A nanobody against a Synergistales aspartate kinase

The target was an aspartate kinase from Synergistales, possibly just one domain of it. The site lay where a helix runs beside a strand, pairing a hydrophobic patch with charged side chains and an exposed backbone edge.

Target sequence: MSKAADKPETFDGRAVDSVTCDRDVAKVAILGVPDVPGIAARLFSRLAERDIKVGMIIQSIMRGGVNDIAFLVRRDILGKAIEACREVAKEIGSQGVTFDAEIGRVTVTGPGVSERPEVPYRVFSTLAQEGINIDMISSTHESITCVVESSDVERAAQALRRCFLS

Starting nanobody: QVQLQESGGGLVQAGGSLRLSCAKSGRTGSIFAAGWFRQAPGKEREFVAAILLYSGSTNYADSVKGRFTILRDKGMNTAYLQMNSLEPEDTAVYYCAAKLTDRGDPDEFDFWGQGTQVTVSS

Computed backbone of the complex, before any changes:
């Protein structure tokens, strides 16, 4: 079978169109959220009331009937988001709030993301070869986004560009 | 894991000033709160000051209000403690502490330094 470097029989274009960076993000997490219906709606309705835009929402199921909920905000609203989350955490009985402002994200975009099964593998193996931990992963039909430490963002992007665009 | 190291302790005359700094090393996310505590001989460790690193909001023990100031370090990674108008009663080992999450009792801190001696002579 042809390898990822070869043109596939059914795919006639570049698998990845671009690799981009974004350092203007921070993570907020609410820890130990009770696992009951409607709890996420309460959280995000309170954030919406304060005009807090969020991205890359991830929920992790934890032992003991609780979940962690994490999301990204732009850096300029980080303080506002933390304050809102602290208020909501008290209302819903969560275990705490944390944040990380020393992150950034790298996004690989192109039709091959959904159409070529080796593309996700190559993204993750490239970052692993660089020794770059991935904090959060999100994907769409045409993109894979990895959240990494801010100090790793440029190195991650350069390695992925070498992998897909050189 | 966060590791903390205090510096700036020493001997000072009553009425003098001293600045304590806290260096952070190790891998972790952002610190939610930084604090300073102290322990005099024969006494329990007591709260001195704390600061929320994301906002700069501060809290002080009554015994040090108006004399001590906690400020965020550059980059919002730790905090230093400016101590003015020192009194012999301020003599203690001073510890910096870090809280990684806004979890549990507000006075519970997750990581502690080894401490630095401050001695105020009369």
């Amino acid at each position: 079978m042809s390898k990822a470097a070869d043109k596939p029989e059914t795919f006639d274009g570049r698998a990845v169109d671009s690799v981009t960076c974004d350092r203007d993000v921070a993570k907020v997490a609410i820890l130990g959220v009770p696992d009951v219906p409607g709890i996420a709606a309460r959280l995000f309705s309170r954030l919406a009331e304060r005009d807090i835009k969020v991205g890359m929402i991830i929920q992790s199921i934890m032992r003991g009937g609780v979940n962690d909920i994490a999301f990204l905000v732009r850096r300029d609203i980080l303080g506002k988001a933390i304050e809102a989350c602290r208020e909501v955490a008290k209302e819903i009985g969560s275990q705490g709030v944390t944040f990380d402002a020393e992150i950034g994200r790298v996004t690989v975009t192109g039709p091959g993301v959904s159409e070529r099964p080796e593309v996700p593998y190559r993204v993750f193996s490239t970052l692993a070869q660089e020794g770059i931990n991935i904090d959060m992963i999100s994907s769409t039909h045409e993109s894979i986004t990895c959240v990494v430490e801010s100090s790793d963002v440029e190195r991650a992007a350069q390695a992925l560009r070498r992998c897909f665009l050189s | 894991q966060v590791q903390l190291q205090e510096s700036g302790g020493g001997l000072v005359q009553a009425g003098g000033s001293l600045r304590l700094s806290c260096a952070k090393s190790g891998r972790t996310g952002s610190i939610f709160a930084a604090g300073w505590f102290r322990q005099a001989p024969g006494k329990e460790r007591e709260f001195v000051a704390a600061i929320l690193l994301y906002s700069g909001s501060t809290n002080y023990a009554d015994s040090v209000k108006g004399r001590f100031t906690i400020l965020r370090d550059k980059g919002m990674n730790t905090a230093y403690l400016q101590m003015n108008s020192l009194e012999p009663e301020d003599t203690a080992v001073y510890y910096c502490a870090a809280k990684l999450t806004d979890r549990g009792d507000p006075d519970e801190f997750d990581f502690w330094g080894q401490g630095t001696q401050v001695t105020v002579s009369s």

Residues are numbered sequentially along each chain, without an antibody numbering scheme. Every structure and outcome described here was computed, and none was measured.

Initially, the binder's F32 (CDR1) and Y54 (CDR2) covered the target's I82 and F99, while its CDR3 ran along target V97 and T98. Binder D102 formed a salt bridge with target R86, as binder R27 did with target E149. This was the first running best.

The first design carried S30W in CDR1, where the serine had rested on target F99 and hydrogen-bonded to the backbone of target A101. It scored about level with the running best and was not kept. The tryptophan spread over the target's K27, A29, T98, F99 and D100, but the hydrogen bond disappeared, along with the R27 salt bridge and F32's contacts with target I82 and F99. Gains and losses probably cancelled.

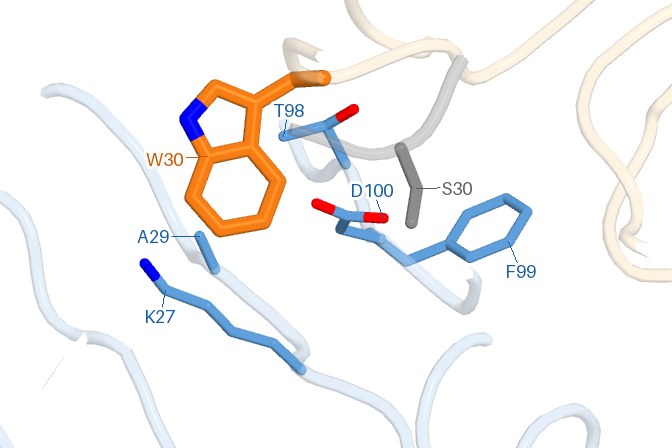
S30W near target K27, A29 and T98 to D100, with the old binder laid onto the new pose; old side chains are gray, new ones orange and target residues blue. The close-ups each come from a single predicted structure, whose polar contacts are dashed; a bond that most other predictions lack is treated as absent in the text.

Next came R27K/G29D/Y54H. In CDR1, R27 had paired with target E149 and G29 had grazed target D100, while Y54 had lain against the target's G79, I82, E83 and F99, hydrogen-bonding to E83 and R86. The calculation strongly disfavored this design and found no reliable binding mode. Histidine may fall short of tyrosine's partners, and aspartate may be repelled by target D100, but the effects could not be separated.

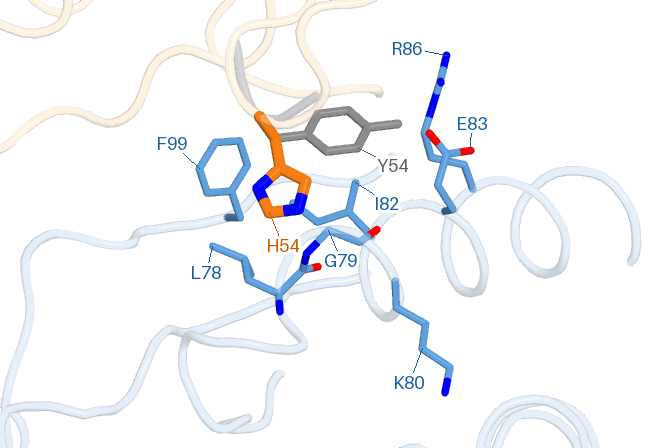
Y54H laid onto the earlier pose, near target G79, I82, E83, R86 and F99.

F32L/L52A/G104P touched all three loops. F32 had sat against the target's I82, R86 and F99, L52 had only brushed R86, and G104 had made no lasting contact. The design came out far behind in the prediction, without a dependable placement. Leucine may cover the patch less well than a ring, though the proline could equally have distorted CDR3.

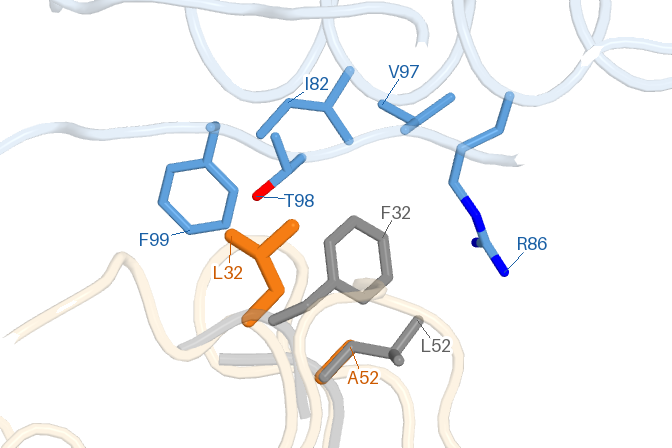
F32L and L52A laid onto the earlier pose, near target I82, R86, V97 and F99.

In G29N/T101Y/R103W, G29 had been at the fringe of target D100, T101 had leaned on target L31 and T98, and R103 had skimmed target L31, Q95 and G96. This design scored below the running best. Yet the asparagine hydrogen-bonded to target T98, the tyrosine kept the threonine's partners, and the tryptophan settled onto those of the arginine. The contacts did not explain the setback.

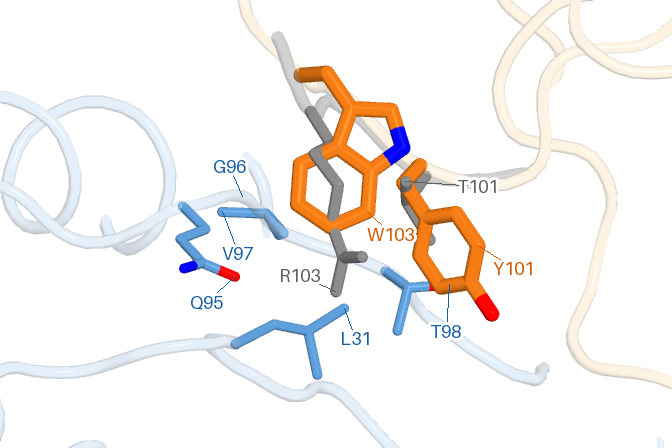
T101Y and R103W beside target L31 and Q95 to T98.

L100Q/T101F/R103I changed the same CDR3 stretch, including L100, whose backbone had hydrogen-bonded to target T98, and the two residues near target L31. It was predicted to bind much more weakly, and no trustworthy arrangement emerged. Both designs with an aromatic residue at binder position 101 had now fallen behind, suggesting limited room, although neither isolated it.

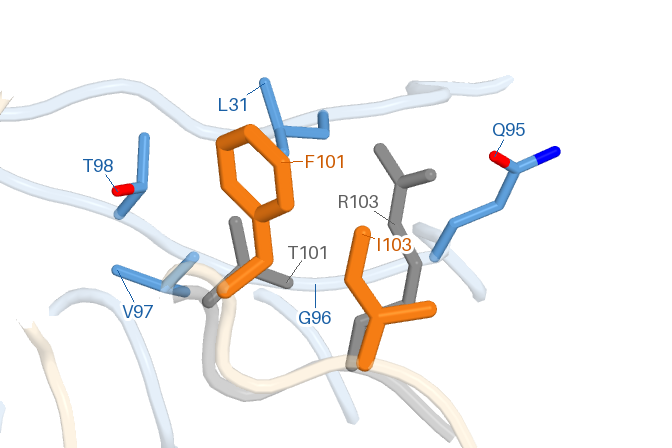
T101F and R103I with target L31 and Q95 to T98.

F32P/Y54S/D102Y replaced both rings over target I82 and F99, plus the aspartate that had paired with target R86 and joined backbone to backbone with target V97. The calculation disfavored it. The nanobody adopted a different pose, with P32 out of steady contact, S54 just reaching target R75, and Y102 lying against target A101 and E102. Presumably too little remained to hold the original orientation.

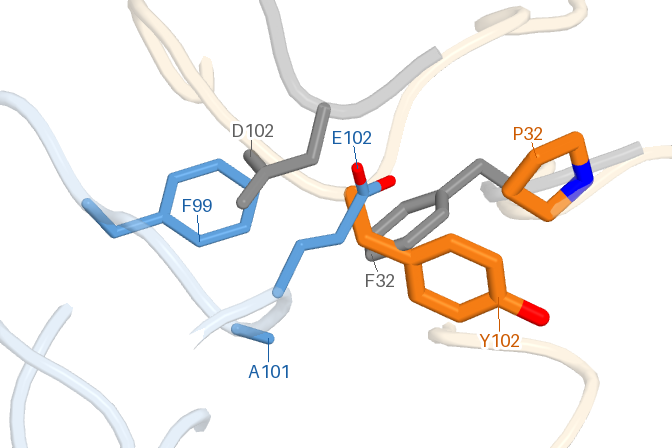
D102Y and F32P near target F99, A101 and E102, with the old binder laid onto the new pose.

T28G removed a CDR1 side chain that had no persistent contact with the target. The design came out ahead in the prediction and became the running best. The glycine made no steady contact either, but binder F32 now also reached target V97. Added backbone freedom may have let the loop seat better.

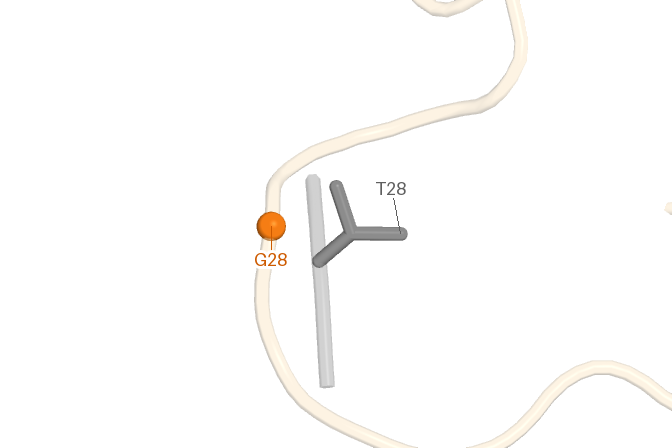
T28G, with no target residue close enough to be drawn.

On this background, Y54F deleted the hydroxyl that had hydrogen-bonded to target E83 and R86, leaving the ring that lay on the target's G79, I82, R86 and F99. It was predicted to bind more weakly. Phenylalanine preserved the packing but made neither hydrogen bond, so the hydroxyl appeared to be useful in its own right.

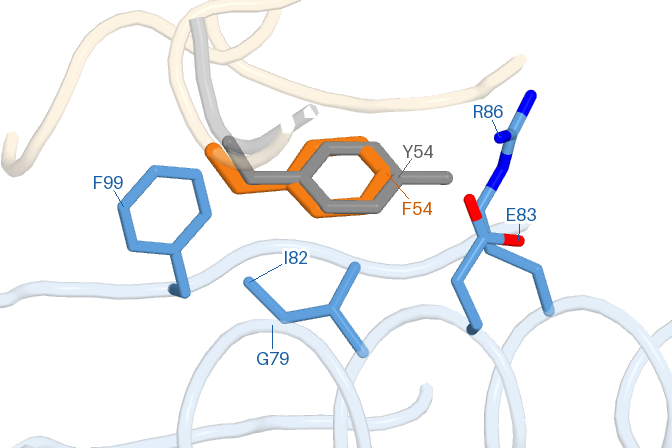
Y54F among target G79, I82, E83, R86 and F99.

Y54Q exchanged the same tyrosine, with its helix packing and hydrogen bonds, for a flexible amide. This scored far below the running best, and the prediction settled on no convincing complex. Glutamine can hydrogen-bond but offers no broad flat face. Set beside the milder loss with phenylalanine, that suggested the ring was the foundation here.

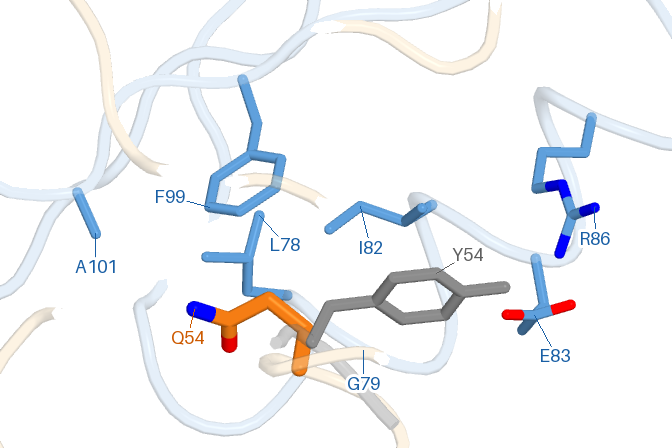
Y54Q with target G79, I82, E83, R86 and F99.

G29T/S30V/Y54D altered that tyrosine together with G29, which had lightly touched target F99 and D100, and S30, which by now hydrogen-bonded to the backbones of target F99 and A101. The design was predicted to destabilize the complex severely, leaving its geometry uncertain. Losing the ring might have sufficed, and an aspartate near target E83 could have added repulsion.

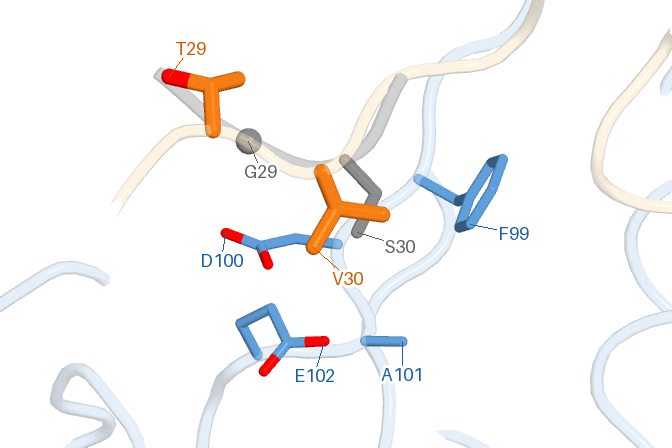
S30V and G29T laid onto the earlier pose, beside target F99 to E102.

D102E added one methylene to the CDR3 residue that had formed the salt bridge with target R86 and bonded to the target V97 backbone through both main chain and side chain. It fell far behind in the prediction. The salt bridge and main-chain bond survived, but the side-chain bond to V97 went, as did the contacts of binder Y54 with target G79 and binder R103 with target Q95. The longer side chain probably shifted the fit, so matching the charge was not enough.

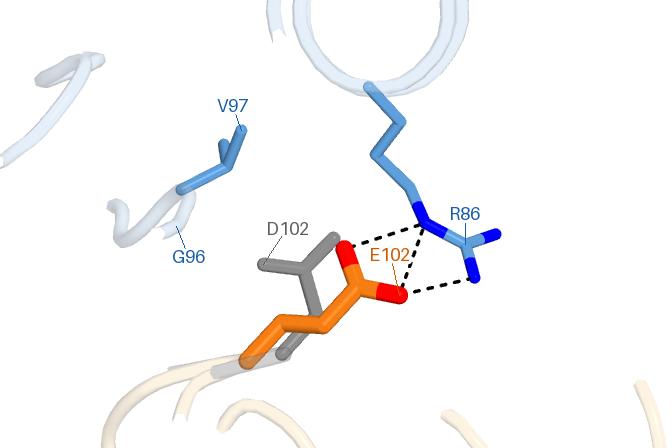
D102E beside target R86, G96 and V97.

S30V/T101M/R103H replaced the serine bonded to target F99 and A101, the threonine against target L31, and the arginine against target Q95. The calculation heavily disfavored it and could not place the nanobody with confidence. Valine lacks the serine hydroxyl, but S30W had lost that group without a net penalty, so branching at position 30 or the CDR3 substitutions may have mattered more.

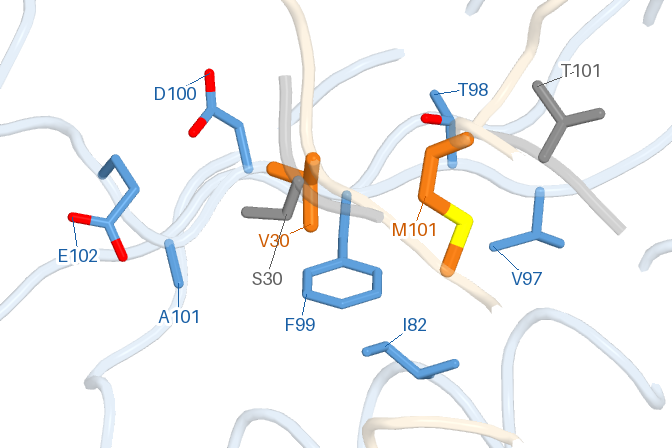
S30V and T101M laid onto the earlier pose, near target I82 and V97 to E102.

F32E put a carboxylate in place of the ring nestled among the target's I82, R86, V97 and F99. Predicted binding was far weaker, with no credible docked structure. Although target R86 offered a positive charge, the pocket was otherwise hydrophobic, and burying an acid there was likely costly.

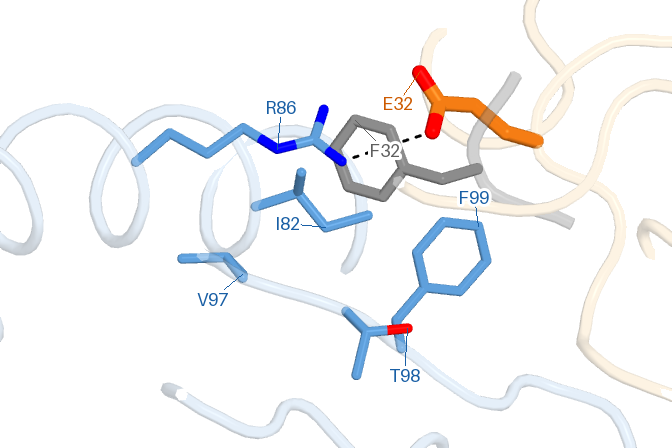
F32E with target I82, R86, V97 and F99.

T101V swapped a hydroxyl for a methyl on the CDR3 residue that had rested against target L31. It was predicted to stabilize the complex and took over as the running best. Valine kept L31 and added target G96, although binder D102 lost its packing against target R86 and binder R103 lost target Q95. A nonpolar group of nearly the same shape plausibly suited the neighboring leucine better.

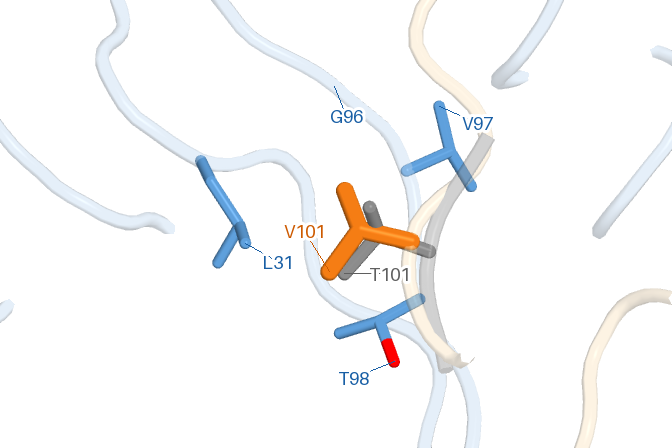
T101V next to target L31, G96, V97 and T98.

L53M/S55N/K99R changed two CDR2 residues and one in CDR3, none of which had consistently touched the target. The design scored above the running best and replaced it. N55 hydrogen-bonded to target E83 and binder R27 gained contact with target N133, while M53 and R99 made no steady contact. The new hydrogen bond was a plausible contributor, but was never tested alone.

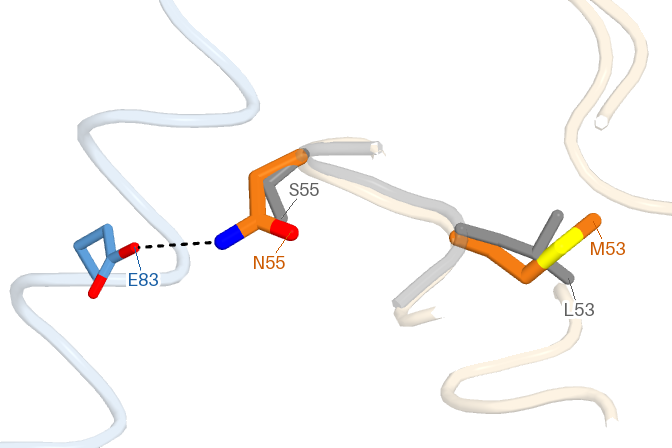
S55N and L53M near target E83.

A33G/D107N/F109Y likewise involved residues with no stable target contact, one in CDR1 and two in CDR3. The calculation favored it, and all three substitutions were carried forward. None of the new residues engaged the target, and the only addition was a like-charge approach of binder R99 to target R86. That could not explain the gain, which may have come from loop shape.

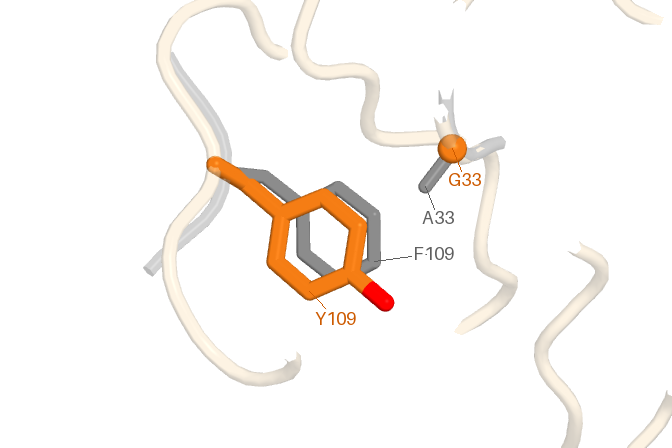
A33G and F109Y, with no target residue close enough to be drawn.

This last design was the best overall, combining T28G/A33G/L53M/S55N/K99R/T101V/D107N/F109Y. It was predicted to bind far more tightly than the starting nanobody, with a confidently modelled interface.

Final nanobody: QVQLQESGGGLVQAGGSLRLSCAKSGRGGSIFGAGWFRQAPGKEREFVAAILMYNGSTNYADSVKGRFTILRDKGMNTAYLQMNSLEPEDTAVYYCAARLVDRGDPNEYDFWGQGTQVTVSS

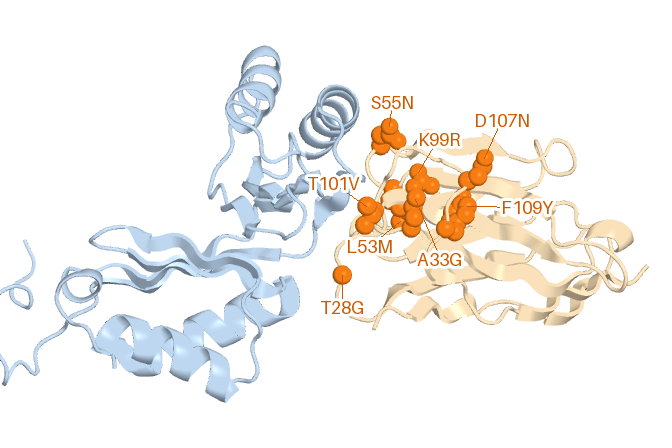
The final complex, with the target pale blue, the binder pale orange and side chains that differ from the start as orange spheres.

The predictions favored an interface built on three binder residues: phenylalanine at 32 against the target's I82, R86, V97 and F99; tyrosine at 54, with its ring on the helix and its hydroxyl reaching target E83 and R86; and aspartate at 102, pairing with target R86 while its backbone bonded to V97. Binder S30 and L100 added hydrogen bonds along the target's T98 to A101 stretch, and a compact nonpolar valine at binder 101 suited target L31. Glycine was favored at binder 28, whereas the other accepted substitutions were supported only in groups. The calculations argued against burying an acid at binder 32, removing the ring or hydroxyl at 54, or lengthening the acid at 102. Extra bulk at 30 brought no gain, and designs with larger side chains at 101 all fell behind, though always with other substitutions present.